# Mutating a minibinder against a Gilvibacter DUF306 protein

The target is a DUF306 domain-containing protein from Gilvibacter, possibly one domain of the full protein. The site consists mainly of β-strands and adjoining loops, with a contribution from a helix.

Target sequence: MLSCNGSKQSATNGKAKADMELNGNYKIVSMNGEDLSSEGMELTFDASGNSVNGTSGCNKIFGNFSQNGSSMSIEALGSTKMFCEGRMELEKQFMQGLGAVNGVAVSDDGKINLVNADTVLMQLEKIEE

Starting 83-residue minibinder: MKIKRVIEDGEDKYSIYVSLESMELAYKRAKEKGLDTKLIQNMRGATKEALDDGPVDIIITKEAFEKILDFIKILEETDKELN

In silico complex, binder last:
Amino acid sequence: MLSCNGSKQSATNGKAKADMELNGNYKIVSMNGEDLSSEGMELTFDASGNSVNGTSGCNKIFGNFSQNGSSMSIEALGSTKMFCEGRMELEKQFMQGLGAVNGVAVSDDGKINLVNADTVLMQLEKIEE
Amino acid sequence: MKIKRVIEDGEDKYSIYVSLESMELAYKRAKEKGLDTKLIQNMRGATKEALDDGPVDIIITKEAFEKILDFIKILEETDKELN
């Protein structure tokens, strides 16, 4: 007997794809391979309204998103333009990454990968309340 | 209010420097005229959250800017009334 993960993912093997809807609050744990879990970067997805809002830890960001299964895109991106001492490159990378996303996947450890094709642009972790 | 076209990392964008007061009234007027306010609501929210320092500079893509030209006209008219 496999210690079957008798847990949620066992939604009998492979049903996890059908549950990959971005909705709610997420924190950015990494971007382009860099650990950013302490930087205060967050995204909130409203799936019913097709909108995303968040913070880079400095500026507020916003956009519209659409998702169809593992495909997604973020459009109409915008942000406030505050001077972010020591963080201008991070801000640039954040906005560029969001604009380049075309897919979403769940990694083996349960985190969410926002990707462009096979390249992981950033990794998110859902904020549970 | 000041609107500038900018190029950031090879991409056309628009910078909109606007007060919360102008944004809020223009948003209300856009709703009364039946405009699609989804993107506008995002801009309003960002302006409101940055209120501590007066007017806010908001950057959006050229694509987004082109979707809200009717709102931009309302915002310009509203800002002139308030200033």

All structures and effects on binding described here come from computational prediction, not from measurement.

In the starting design, strand 3 of the binder pairs with the target through backbone hydrogen bonds, from binder D57, I59 and T61 to target K81, S79 and L77. Side chains from this strand and helix 2 gather around target F62. Each variant is made from the best design so far and compared with it. All mutations are in the binder.

## I58E

I58, on strand 3, rests against target F62. Swapping in glutamate is predicted to impair binding, and the mutation is dropped. E58 lies against target T80 instead, probably because a carboxylate is a poor partner for the nonpolar ring.

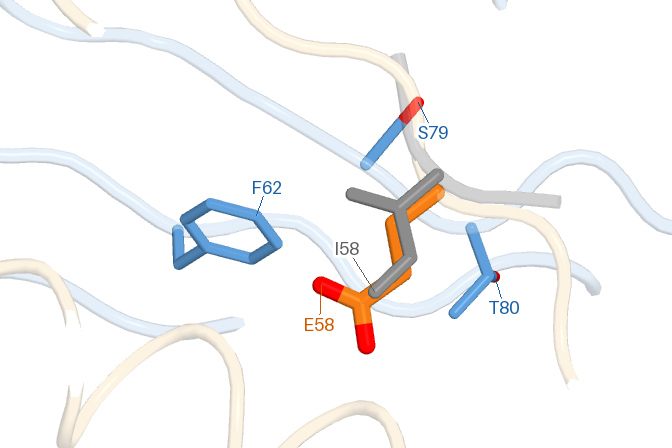
I58E, with the old side chain in gray, the new one in orange, and target F62, S79 and T80 in blue. These views use one predicted model apiece and draw its polar contacts as dashes; some don't hold up in repeat predictions, and the text doesn't count them.

## I59H and K67R

I59 bonds to the backbone of target S79 and leans on K81, while binder K67, in helix 3, only grazes target E75. The pair has essentially no predicted effect on binding and is not kept. H59 preserves the isoleucine's contacts, and R67 forms a salt bridge with E75. An exposed ion pair may gain little over the same charges in water.

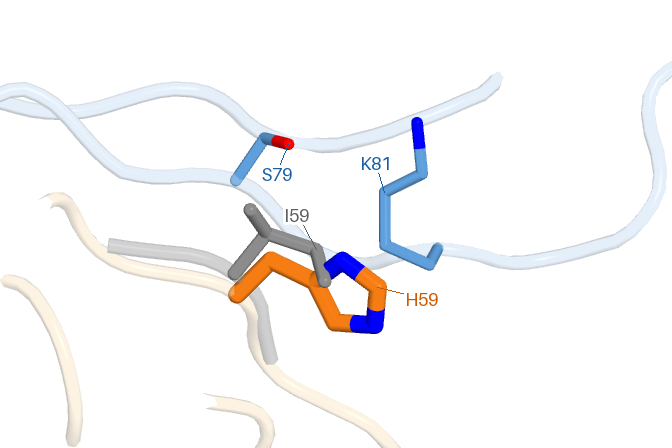
I59H beside target S79 and K81.

## M43N

M43, in helix 2, lies against target F62. The computed comparison favors the best design so far by a wide margin, so methionine stays. The variant cannot be placed on the target with confidence. A short, polar amide probably cannot replace the flexible hydrophobic chain that covers the ring.

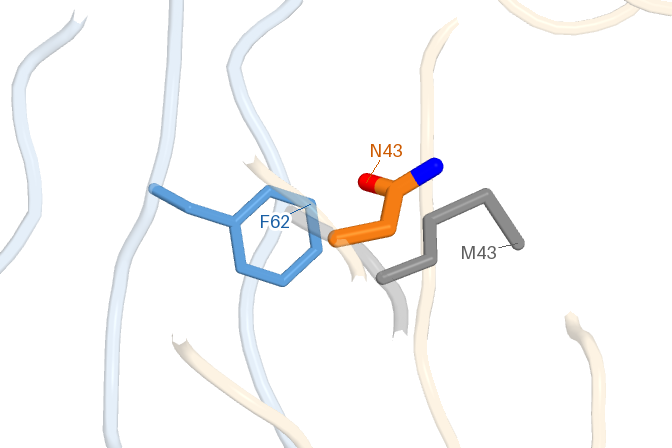
M43N beside target F62.

## P55F

P55, on strand 3, makes no lasting contact with the target. Phenylalanine is predicted to make the design bind better, and P55F is carried forward.

F55 has no stable target contact either, but the interface shifts. Binder N42 gains a hydrogen bond to target S51 and leaves F62, while binder I58 settles against target S79 and T80. Binder E49 loses its salt bridge to target K60, and binder V56 leaves target T80. Removing proline's backbone constraint may let the strand sit more favorably.

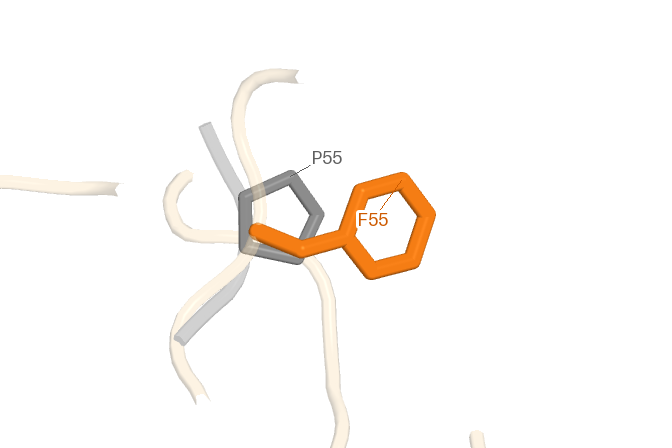
P55F, with no target residue near enough to draw.

## E8D

E8, on strand 1, has no consistent target partner. Introducing aspartate does not appreciably alter modelled binding, so E8 stays. D8 also lacks a partner, which fits a neutral result for a swap that keeps the charge. Elsewhere, binder D57 gains a salt bridge to target K81, and binder K38 loses touch with target S51.

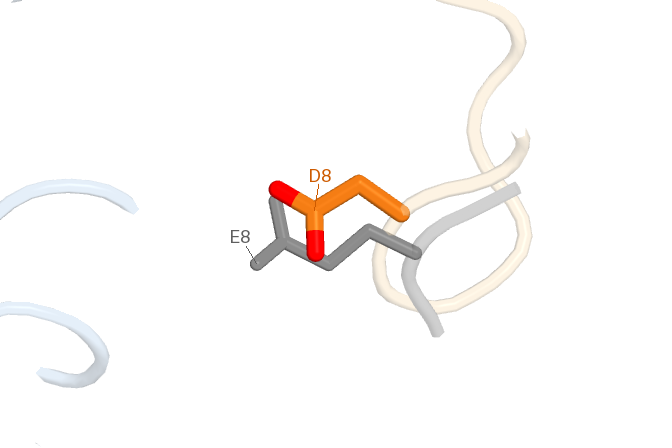
E8D, with no target residue in drawing range.

## I59M

I59 pairs with target S79 through its backbone and touches K81. Methionine leaves predicted binding about the same and is not adopted. M59 keeps both interactions, suggesting that isoleucine's branched shape is not required.

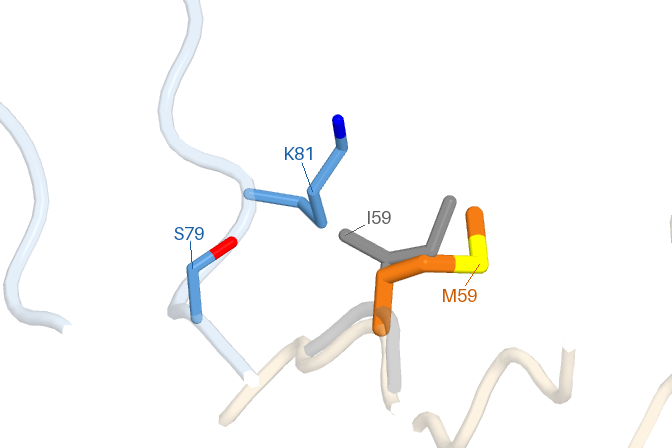
I59M with target S79 and K81.

## K38D and A64V

K38, in helix 2, forms a salt bridge with target D46 and touches S51. Binder A64, in helix 3, sits against target A76. The best design so far holds a large predicted advantage, and both mutations are discarded.

D38 merely brushes target G49, while V64 still meets A76. Binder I60 loses contact with target G78, and binder T61 loses a hydrogen bond to the backbone of target L77. Placing an acid near D46 is a plausible cause, but β-branched valine also suits helices poorly, and the effects cannot be separated.

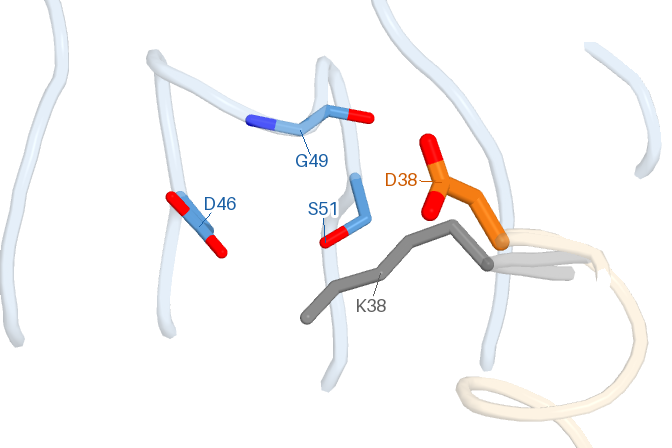
K38D with target D46, G49 and S51.

## I59P

I59 sits in the middle of the paired stretch, bonded to target S79 and touching K81. Proline is expected to make the design bind far worse and is rejected. No reliable bound arrangement emerges. Proline lacks an amide hydrogen and restricts the backbone, so it likely disrupts the strand pairing.

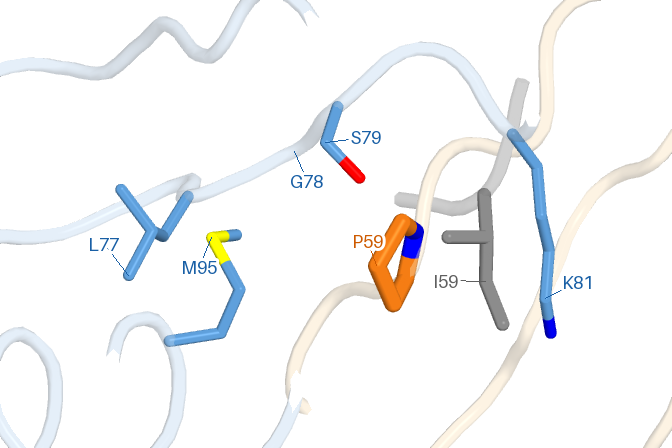
I59P with target L77, G78, S79, K81 and M95.

## A64L and K73I

A64 touches target A76, while binder K73, further along helix 3, has no persistent target contact. Added to the best design so far, the pair boosts predicted binding, and both mutations join P55F.

L64 keeps the A76 contact and also reaches target F62. I73 makes no regular contact, and binder D57 gains a salt bridge to target K81. Leucine plausibly extends the hydrophobic cluster around F62, although an indirect contribution from K73I cannot be excluded.

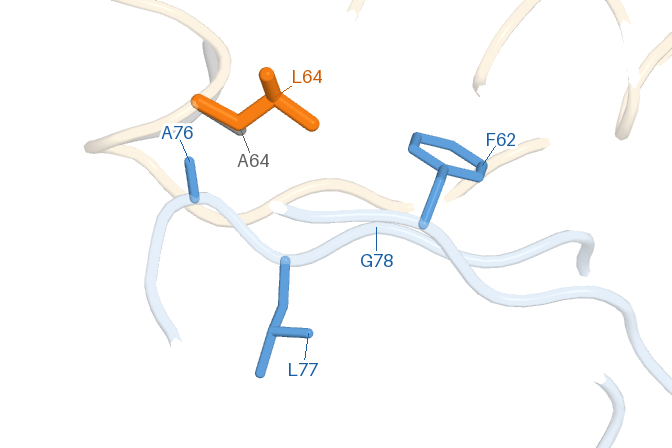
A64L with target F62, A76, L77 and G78.

## D12E

D12, on strand 2, does not steadily engage the target. D12E has no appreciable effect on computed binding and is left out. E12 finds no partner either, so the slightly longer acid presumably changes little that the target encounters.

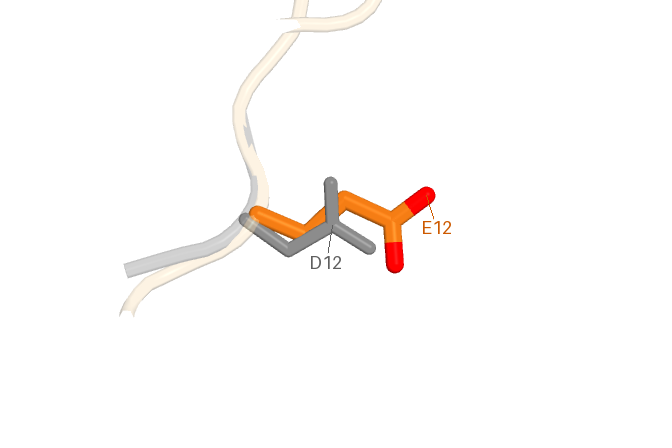
D12E, with no target residue close enough to show.

## M43F

M43 contacts target F62 from helix 2. Against the phenylalanine variant, the prediction strongly favors the best design so far, and methionine is retained.

F43 still touches F62, while binder N42 gains a hydrogen bond to target N64 and binder E49 meets target K60. However, binder D57 loses its salt bridge to target K81, and binder T61 and E63 lose hydrogen bonds to the target backbone at L77 and A76. The rigid ring may push the binder out of its close fit.

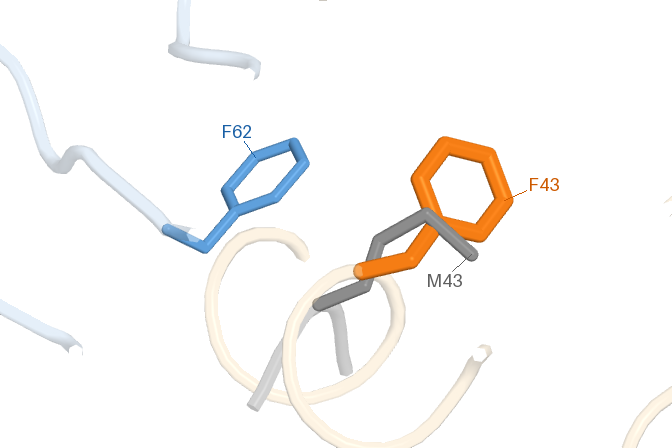
M43F next to target F62.

## I59W

I59 lies alongside target K81 and bonds to the backbone of S79. Tryptophan makes predicted binding far worse and is not kept. W59 retains both contacts, but binder S15 loses its hydrogen bond to K81, and binder D57 loses its packing and salt bridge there. Binder E8 pairs with that lysine instead. Since histidine and methionine are tolerated, the larger indole probably crowds the network around K81.

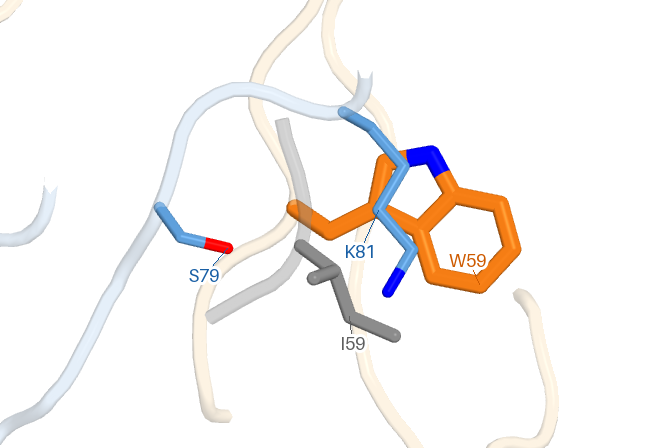
I59W next to target S79 and K81.

## D12E and D36N

Neither D12 on strand 2 nor D36 in a loop holds a contact with the target. Making both swaps leaves modelled binding about where it is, and neither is adopted. E12 and N36 likewise have no settled partners, which probably explains the tie.

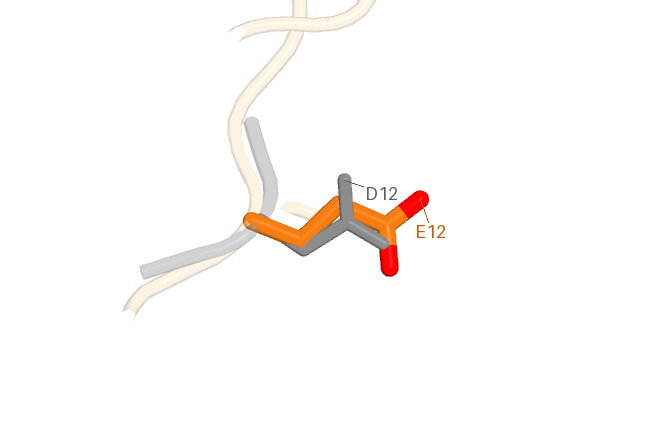
D12E in the double mutant, with no target residue near enough to draw.

## A46Y and K67H

A46, in helix 2, nestles against target K60 and F62, and binder K67 now touches target A76. Together the mutations greatly weaken predicted binding, and both are dropped.

Y46 keeps the alanine's partners, adds target N53 and G54, and hydrogen-bonds to the G54 backbone. Binder I58 gains contact with F62. H67 has no lasting contact, binder E63 no longer rests on A76, and binder D9 loses its hydrogen bond to target Q96. Tyrosine may be too bulky here despite its added contacts, but K67H could share the responsibility.

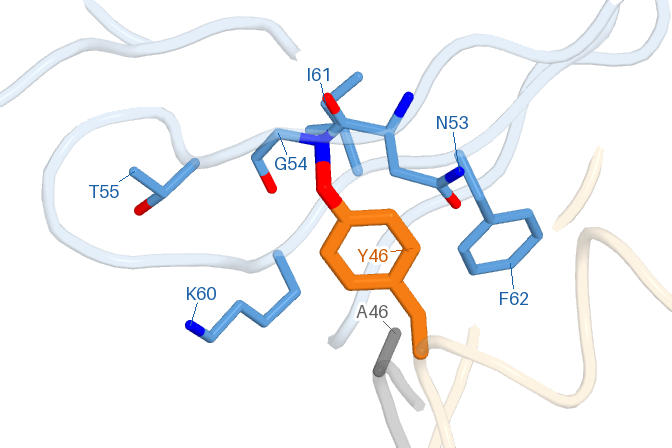
A46Y with nearby target residues, including N53, G54, K60 and F62.

## K67E

K67 leans on target A76. The computed comparison with glutamate is effectively a tie, so lysine stays. E67 hydrogen-bonds to target N64 instead. The new bond may offset the lost contact, or this position may simply contribute little.

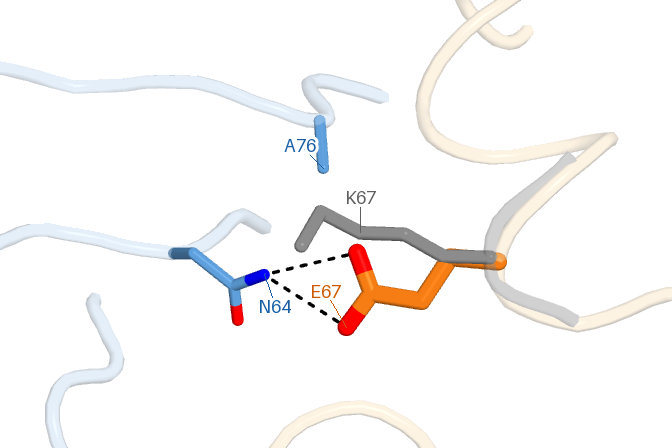
K67E with target N64 and A76.

## D9S and L64W

D9, in a loop, forms a salt bridge with target K92 and a hydrogen bond with Q96. Binder L64 contacts target F62 and A76. The pair is predicted to make the design bind much worse and is discarded.

S9 scarcely reaches K92 and Q96. W64 spreads across target F62, G63, A76 and L77, while binder E63 loses its hydrogen bond to the A76 backbone. The cost could come from the lost charge pair, from an oversized indole, or from both.

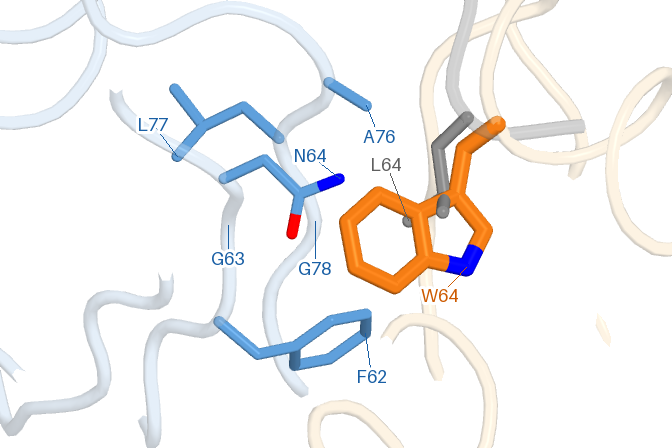
L64W with target residues including F62, G63, A76 and L77.

## L39A

L39, in helix 2, now lies over target G63. Trimming it to alanine impairs predicted binding, so leucine remains. A39 only skims target N64, binder N42 gains a hydrogen bond to N64, and binder E63 loses its packing against target A76. Glycine has no side chain, so covering it probably takes leucine's longer reach.

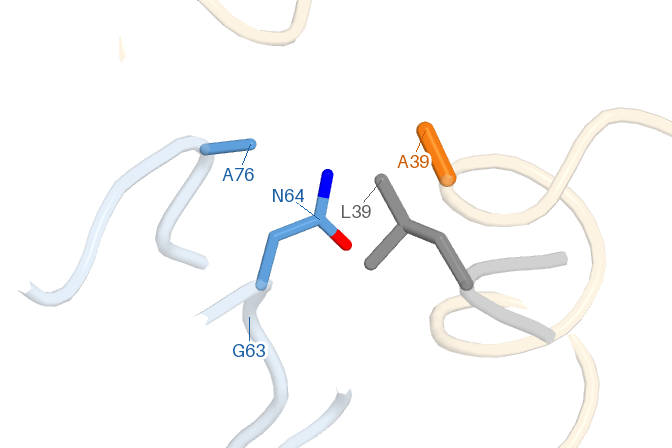
L39A with target G63, N64 and A76.

## K38N and L64T

K38 runs along target D46, G49 and S51 and forms a salt bridge with D46. Binder L64 touches target F62 and A76. The predicted advantage lies heavily with the best design so far, and neither mutation is kept.

N38 touches G49 and hydrogen-bonds to its backbone. T64 contacts A76 and bonds to the target backbone at A76 and L77, and binder L39 also meets A76. These gains apparently cannot replace the D46 salt bridge and the hydrophobic contact with F62, though each mutation's share is unknown.

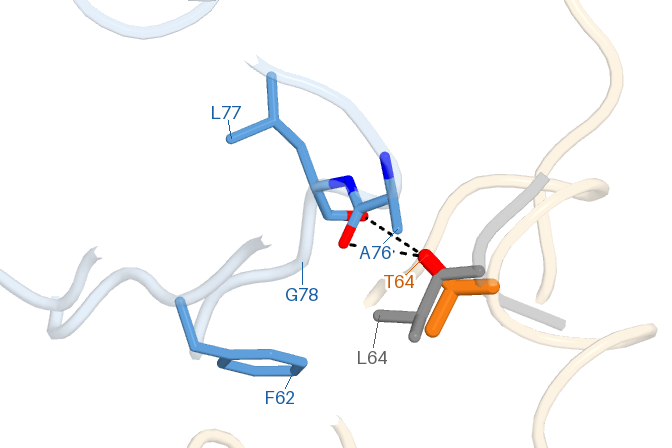
L64T with target F62, A76, L77 and G78.

## The resulting design

The best design overall carries P55F, A64L and K73I. It is predicted to bind far better than the starting design, and its interface is modelled with confidence.

Final sequence: MKIKRVIEDGEDKYSIYVSLESMELAYKRAKEKGLDTKLIQNMRGATKEALDDGFVDIIITKELFEKILDFIIILEETDKELN

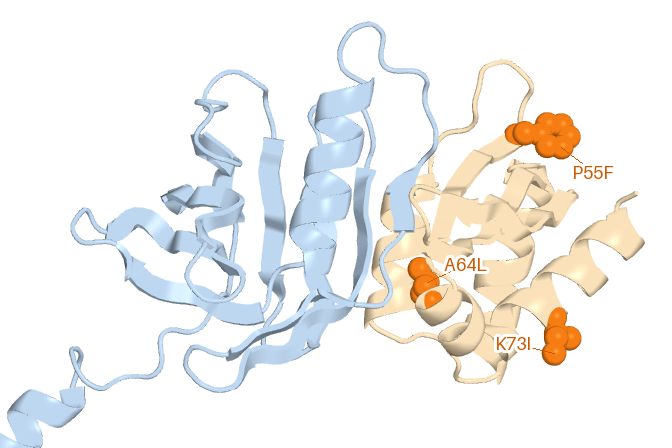
The final complex, with the target in pale blue, the binder in pale orange, and side chains that differ from the start as orange spheres.

## What this target wants from a binder

The predictions favor a binder strand paired with target L77, S79 and K81 through the backbones of binder T61, I59 and D57. Position 59 accepts isoleucine, methionine or histidine, but proline and tryptophan fare badly. Isoleucine is preferred to glutamate at 58, and phenylalanine to proline at 55.

They also favor well-fitted hydrophobic side chains around target F62 and G63, supplied by binder L39, M43, A46, I60 and L64. Position 43 prefers flexible methionine to either asparagine or phenylalanine. Small alanine at 46 and medium-sized leucine at 64 look preferable, although that evidence comes only from double mutants.

Around this core, the favored design pairs binder K38 with target D46, binder D9 with target K92, and binder D57 with target K81. Conservative swaps at binder 8, 12 and 36, and charge reversal at 67, make little predicted difference. The changes to avoid are those that interrupt the paired backbone, put polar or oversized groups into the hydrophobic cluster, or give up the charges at binder 9 and 38.